Designing a minibinder against a Phnomibacter ginsenosidimutans glycosyltransferase

A surface that mixes leucines and aromatic rings with charged side chains poses a chemical problem: a binder must cover the greasy parts without stripping water from charges that it cannot pair. This site on a glycosyltransferase from Phnomibacter ginsenosidimutans was such a surface, and the binder was a helical miniprotein of 87 residues.

Target sequence: MPMQEAKRLLGLDEAKQYILFFDNGNRVKNAPFAEEVMQAVQQQFPTVEMVRVQQVPHQQLRLYYNAAHALLLPSLHEGSNNSLKEALACNCPVVASAVGDAEERLAGVTHSVAIKGFDVKDFVAAIATILQANERSNGRQCIAPVTHAFIGHQLNNLYAQLTQQRTVS

Starting binder sequence: SIEKEIESKLKELKKLVDQVEDEKLYKEDLELYNQIDFLFNIMKEDEKLMTPENVAVILNAIELLKDIVIFEVNDTESPYFLKRISQ

Predicted structure:
Amino acid sequence: MPMQEAKRLLGLDEAKQYILFFDNGNRVKNAPFAEEVMQAVQQQFPTVEMVRVQQVPHQQLRLYYNAAHALLLPSLHEGSNNSLKEALACNCPVVASAVGDAEERLAGVTHSVAIKGFDVKDFVAAIATILQANERSNGRQCIAPVTHAFIGHQLNNLYAQLTQQRTVS
Amino acid sequence: SIEKEIESKLKELKKLVDQVEDEKLYKEDLELYNQIDFLFNIMKEDEKLMTPENVAVILNAIELLKDIVIFEVNDTESPYFLKRISQ
Repeated sequence: MPMQEAKRLLGLDEAKQYILFFDNGNRVKNAPFAEEVMQAVQQQFPTVEMVRVQQVPHQQLRLYYNAAHALLLPSLHEGSNNSLKEALACNCPVVASAVGDAEERLAGVTHSVAIKGFDVKDFVAAIATILQANERSNGRQCIAPVTHAFIGHQLNNLYAQLTQQRTVS
Repeated sequence: SIEKEIESKLKELKKLVDQVEDEKLYKEDLELYNQIDFLFNIMKEDEKLMTPENVAVILNAIELLKDIVIFEVNDTESPYFLKRISQ
């Protein structure tokens, strides 16, 4: 879905650029840091706004990823992050902290980065680069093979376990 | 029952896999589908194998493959083909 169409469907201003941030109220999502980053970005890019998404229907999530120039995901820690995978699937650029599997997931993804540490300047520089490029990522191409290989690995492990459980009886 | 739920999900998944037009992707998806179906049939034949842990692996594999196949069948217009696994 084109970015302008997604903005219209969400009632967002088509003249503005949007950075997506999921804020579920949990301290882990690091909202104070995201706000600091976005204040600094707005000094360089006055038309850029952060879109806080708290609770939306699943049908609307794709609209937000398509309307945004990037997902900002500066979480303090994560396991396997669904928002990161969803952004990749929509070719939405990602600026994430290098926690959980973020470095592995973002390897080879264009217009995206996993950042070690929480230096505001590093996140601002990454977002600025994405805004200047004004291009989608190749995340959709990158995520599909990873998921397919993961399924195969889990099924192979299950088969081995079922074989052992049958012989023990 | 959980067995009927899995059977229903596999039937739905097979219908989606059969809609994949790319021959290479179809073959890869079908191979994973066949592996899920094979392991589930092993589990059905011996009720001691229908543990919550084994069932969880089957259900998770079904949902992940469904998300891939929905993406492959419904190009750029596909809504929410990757669900939040932790939700």

Nothing here was measured: the structures were predicted, and every effect on binding was a computed judgement of the modelled interface. Each candidate introduced substitutions into the best binder so far, called the reference, and was compared with it.

The first candidate carried L49I, and the modelled interface improved. In the loop after binder helix 2, isoleucine lay against target L162, Q165 and R166, just as leucine had. The binder shifted, however, and its D67 gained a salt bridge to target K85. Branching closer to the backbone may have changed how the binder sat, since the local partners did not explain the gain. This became the reference.

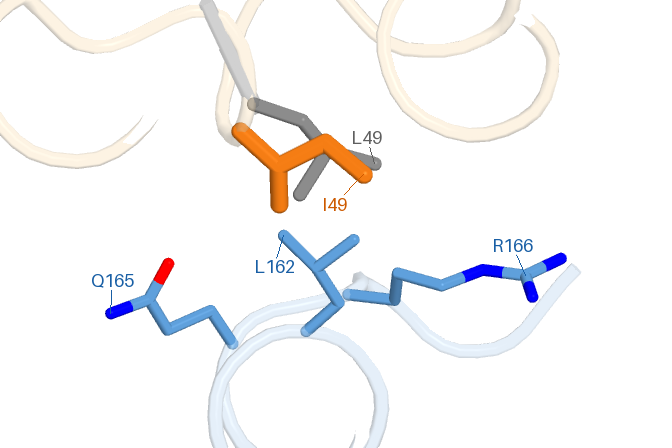
L49I beside target L162, Q165 and R166, with the old binder laid onto the new pose, the old side chain gray, the new one orange and target residues blue. Only one of the repeated predictions is pictured each time, with dashes for its possible hydrogen bonds; the description keeps to bonds found in a majority of the models.

I36M, F71R and T76E together came out behind in the prediction and were dropped. Binder position 36 still met target L155. On helix 3, the F71 ring had rested against target R140, I143, A144 and P145, whereas arginine found no lasting partner, perhaps hindered by the like charge of target R140. Binder loop position 76 also lost target M1 and the pose moved, so the blame could not be assigned.

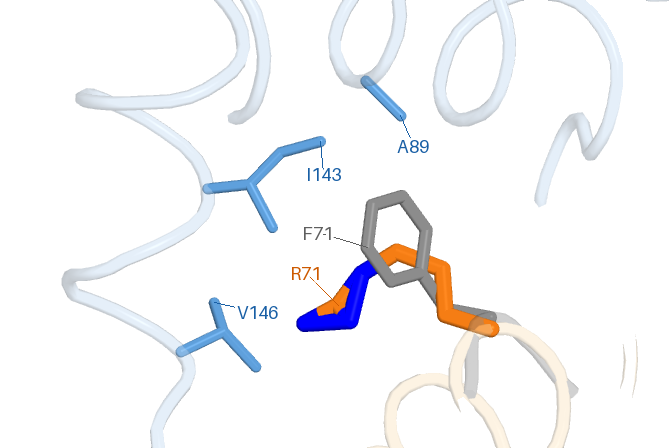
F71R with target A89, I143 and V146, the old binder overlaid on the new pose.

With I49L, V73I and N74M, the modelled interface improved greatly, and all three were carried forward. Binder position 49 returned to leucine with the same partners, and position 73 kept its backbone hydrogen bond to target R62. At the end of helix 3, N74 had touched target R62, A89 and C90; methionine also reached target L61, Y65 and E86. A longer, nonpolar chain plausibly filled this pocket better, though it was not tested alone.

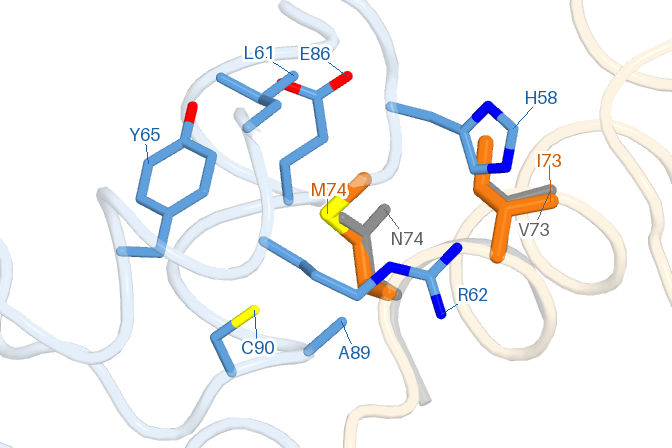
N74M and V73I among target H58, L61, R62, Y65, E86, A89 and C90.

M74Q was expected to be a far weaker binder and was rejected. Glutamine held none of methionine's pocket contacts, the pose changed, and binder E21 lost its salt bridge to target R62. Because the two side chains are similar in length, this single substitution suggested that reach was not enough: a polar amide pays for leaving water unless it finds hydrogen bonds in return.

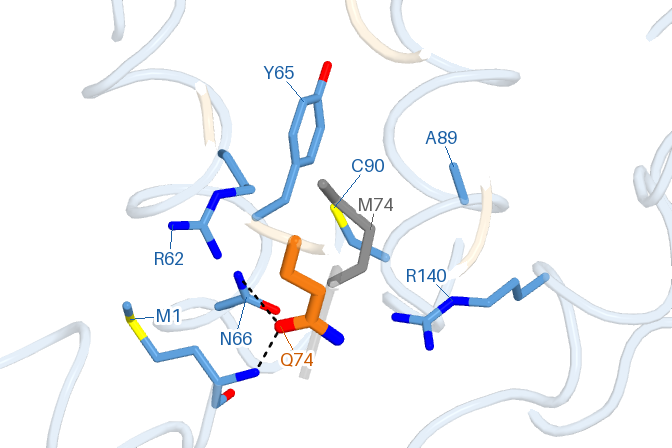
M74Q with target M1, R62, Y65, N66, A89, C90 and R140.

The next candidate combined L32I, I68M, F71Q and E72N, and the modelled interface deteriorated. Binder position 32 kept target H148 and I151, position 68 traded target P145 for V146 and T147, and position 72 lost a faint contact with target H148. Glutamine at 71 retained target R140 but not A144 or P145. Losing the ring's coverage was one possible cause, and the reference stood.

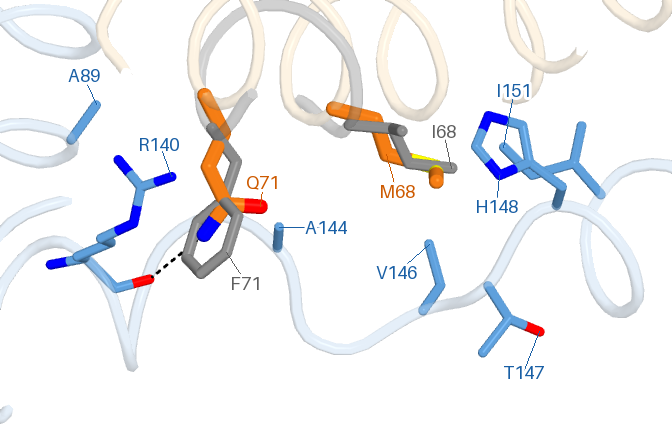
F71Q and I68M near target R140, A144, V146, T147 and H148.

I36Y, L39F and M74R fell far behind in the prediction and were discarded. The binder could not be placed reliably, so there were no new contacts to interpret. Its I36 and L39 had faced the target helix around L155, where larger rings might have caused crowding, while arginine would have brought a charge to the pocket that methionine had filled.

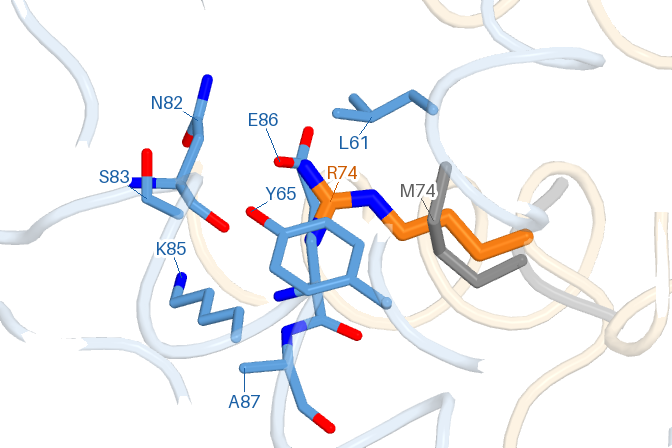
M74R laid onto the earlier design's pose, with target L61, Y65, N82, S83, K85, E86 and A87.

Q35R, L64E, I68L and F71K came out ahead in the prediction and formed the new reference. On binder helix 2, Q35 had only grazed target G152 and L155; arginine lay against both and hydrogen-bonded to target N156 and the G152 backbone. Binder position 64 gave up target F150, and position 68 exchanged target P145 for A144. Lysine at 71 lost target A144 and P145 but met I143 and added a hydrogen bond to the R140 backbone, so a positive charge could be accommodated here. Binder D67 also gained a salt bridge to target R105. The added polar contacts may collectively have outweighed the lost nonpolar ones.

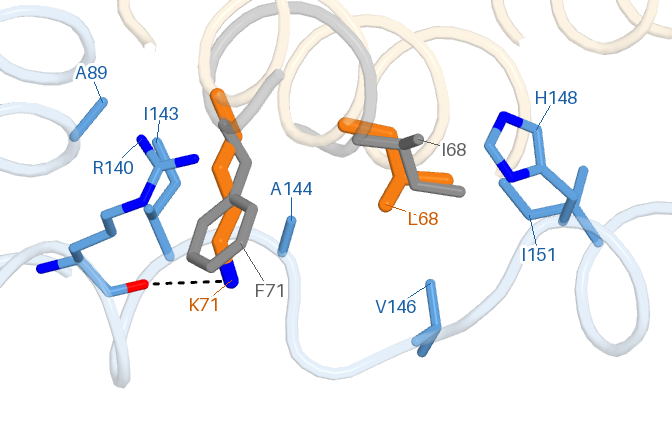
F71K and I68L near target R140, I143, A144, V146 and H148.

The candidate with L39F, E64L and E72D was expected to be a weaker binder and was set aside. Phenylalanine at 39 kept target L155, L158, Y159 and L162, and leucine at 64 regained target F150. However, binder F38 and I42 both lost target Y159, as though the bulkier ring had propped the helices apart. The shorter aspartate at 72 also lost a hydrogen bond to target H148, offering another explanation.

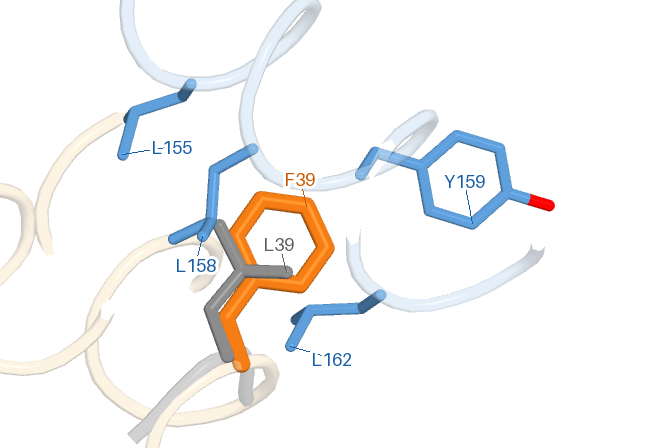
L39F against target L155, L158, Y159 and L162.

E12S left the modelled interface about as good as before, and the reference stayed. The glutamate on binder helix 1 had hydrogen-bonded to target S80, while serine made no persistent contact. That bond apparently contributed little, as is common when water can replace a polar partner.

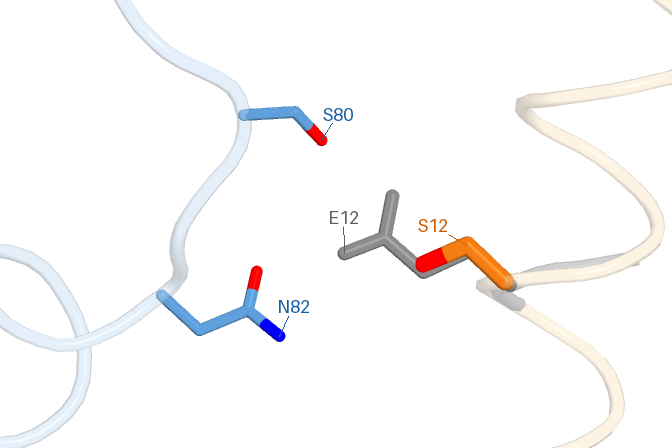
E12S near target S80 and N82.

I73M came out level in the prediction and was not adopted. Both residues bonded to target R62 through the backbone of binder helix 3, which probably explained why the choice of side chain mattered so little.

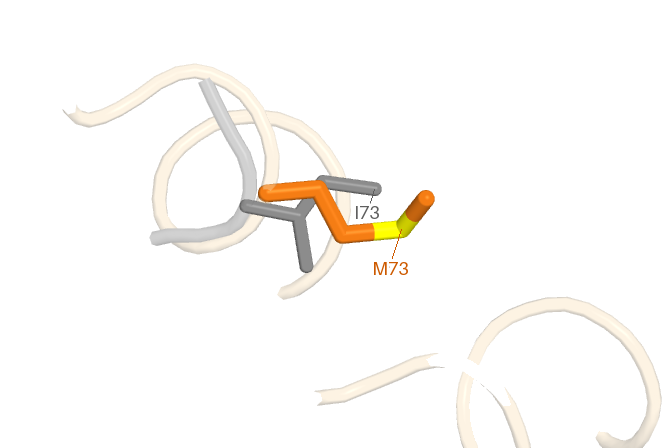
I73M, with no target residue close enough to be drawn.

With E28Q, D67R and M74E, the modelled interface deteriorated sharply, and none was kept. Binder position 28 still touched target H148. Arginine at 67, however, lost the aspartate's salt bridges to target K85 and R105, glutamate at 74 lost the pocket, and the binder moved. A positive charge facing other positive charges and a carboxylate at a largely nonpolar site were both plausible causes.

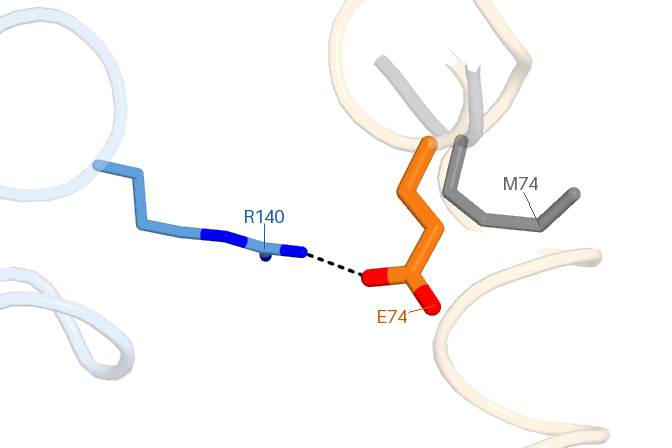
M74E and target R140, the old binder overlaid on the new pose.

E64L, L68V and M74F were expected to bind about as well as the reference, which was retained. Leucine at 64 added target F150, and the smaller valine at 68 lost target A144. Phenylalanine at 74 occupied much the same pocket as methionine, giving up target A89 but gaining H58 and a backbone hydrogen bond to R140. The pocket thus seemed to accept an aromatic ring, although gains and losses could have cancelled.

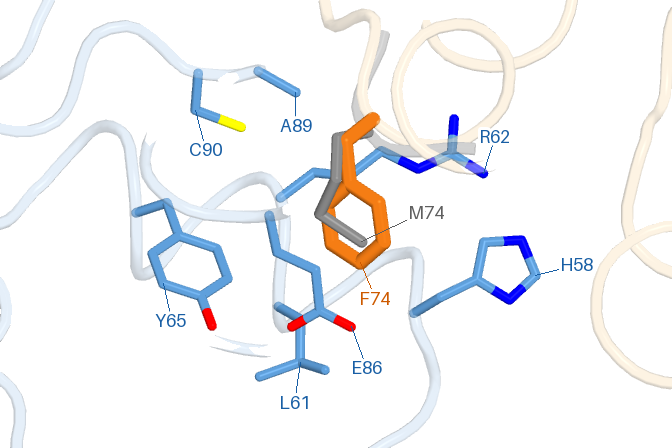
M74F among target H58, L61, R62, Y65, E86, A89 and C90.

N54S made no clear difference to the prediction and was not kept. On binder helix 3, asparagine had lain against target L158 and hydrogen-bonded to Q161 and Q165; serine merely brushed target L158 and L162. Those bonds may only have repaid the cost of taking the amides out of water.

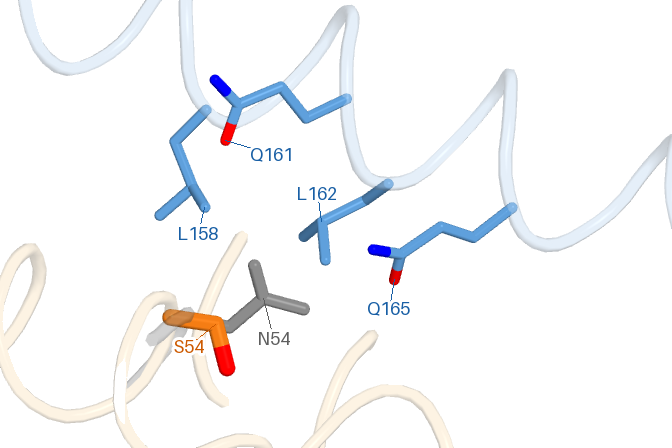
N54S near target L158, Q161, L162 and Q165.

After L32I, the modelled interface neither improved nor deteriorated, so leucine stayed. Either isomer on binder helix 2 covered target H148 and I151, suggesting that this spot was indifferent to where the side chain branched. Binder E72 lost its hydrogen bond to target H148 without evident cost, which weakened the case against the earlier E72D.

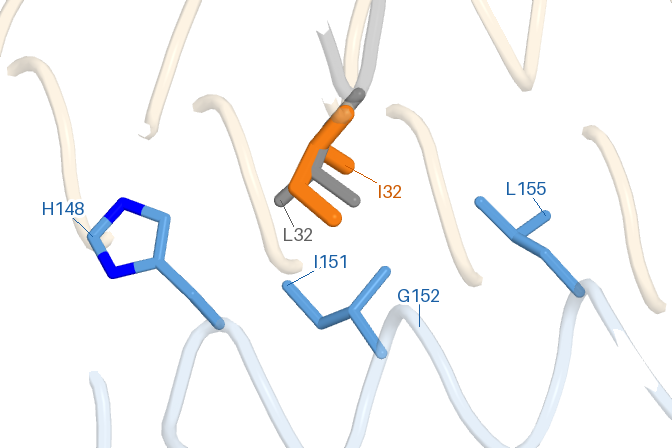
L32I beside target H148, I151, G152 and L155.

R35Q tied roughly with the reference in the prediction, and arginine was retained. Glutamine lost target G152 but still touched L155 and hydrogen-bonded to N156. This reversal implied that arginine at binder position 35 was not needed to sustain the gain of the group it had arrived with.

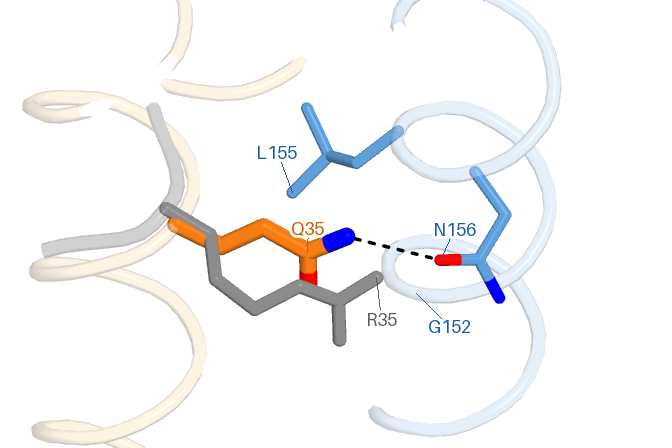
R35Q beside target G152, L155 and N156.

Combining R35Q, K71A, M74F and R84F gave a binder expected to be weaker, and the reference held. Binder position 35 made only glancing contact, phenylalanine at 74 filled the pocket, and position 84 on helix 4 still met target Q59. Alanine at 71 kept its backbone bond to target R140 but lost lysine's side-chain contacts with R140 and I143. Since R35Q and M74F had been tolerated before, that loss was a reasonable but unproven suspect.

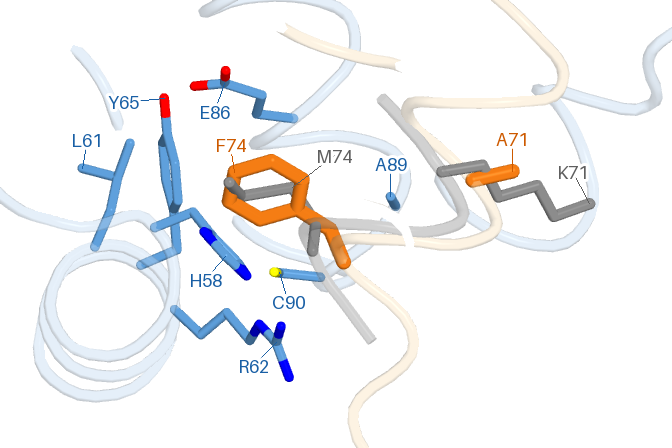
M74F and K71A with target H58, L61, R62, Y65, E86, A89 and C90.

E12Q, R35S, F38L and K48R left the prediction essentially unchanged and were not carried forward. Binder positions 12 and 35 lost their hydrogen bonds, and position 38 lost target Y159, while arginine at loop position 48 gained a hydrogen bond to target S169. Either the lost contacts were minor or the new ones offset them.

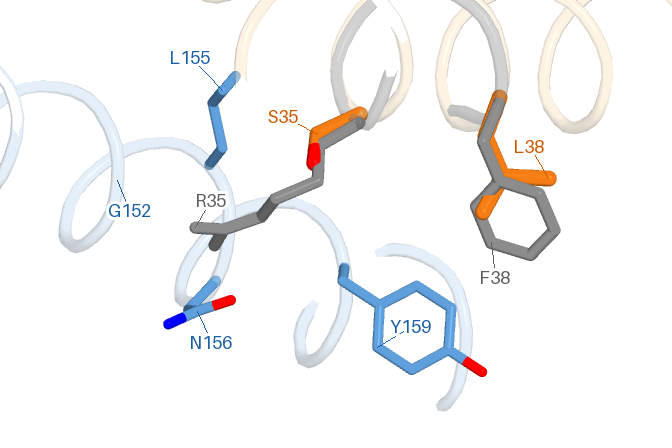
R35S and F38L near target G152, L155, N156 and Y159.

The best design overall was the seventh candidate, which came out far ahead of the start in the prediction and had a confidently modelled interface. It carried Q35R, L64E, I68L, F71K, V73I and N74M.

Final binder sequence: SIEKEIESKLKELKKLVDQVEDEKLYKEDLELYNRIDFLFNIMKEDEKLMTPENVAVILNAIEELKDLVIKEIMDTESPYFLKRISQ

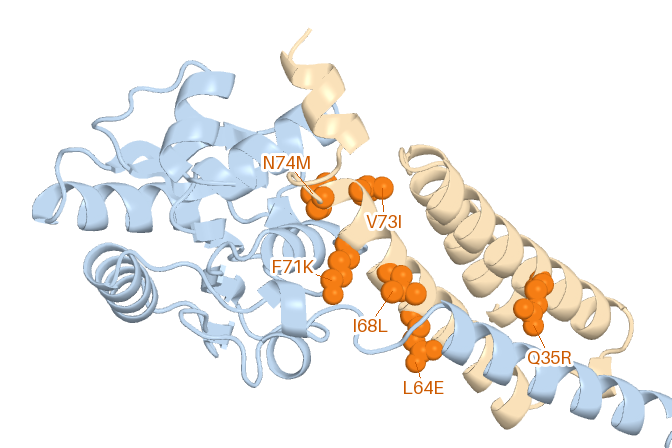
The whole final complex, with the target pale blue, the binder pale orange and side chains that differ from the start as orange spheres.

The predictions most clearly favored a large nonpolar side chain at binder position 74, methionine or possibly phenylalanine, in the pocket lined by target L61, R62, Y65, E86, A89 and C90. The favored designs also laid aliphatic residues at binder positions 32, 36, 39, 42 and 49 along the target helix from H148 to R166. On binder helix 3, they placed acids at 63 and 67 opposite target K85 and R105, and a long side chain at 71, lysine in the best design, against target R140 and I143. Support for these latter features came mostly from contacts and grouped substitutions. Binder positions 12, 35, 54 and 73 each tolerated a single substitution.

The chief thing to avoid was a polar residue at binder position 74, and probably a charged one. With less certainty, the predictions also disfavored reversing the charge at 67, placing an aromatic ring at 39 and trimming 71 to alanine.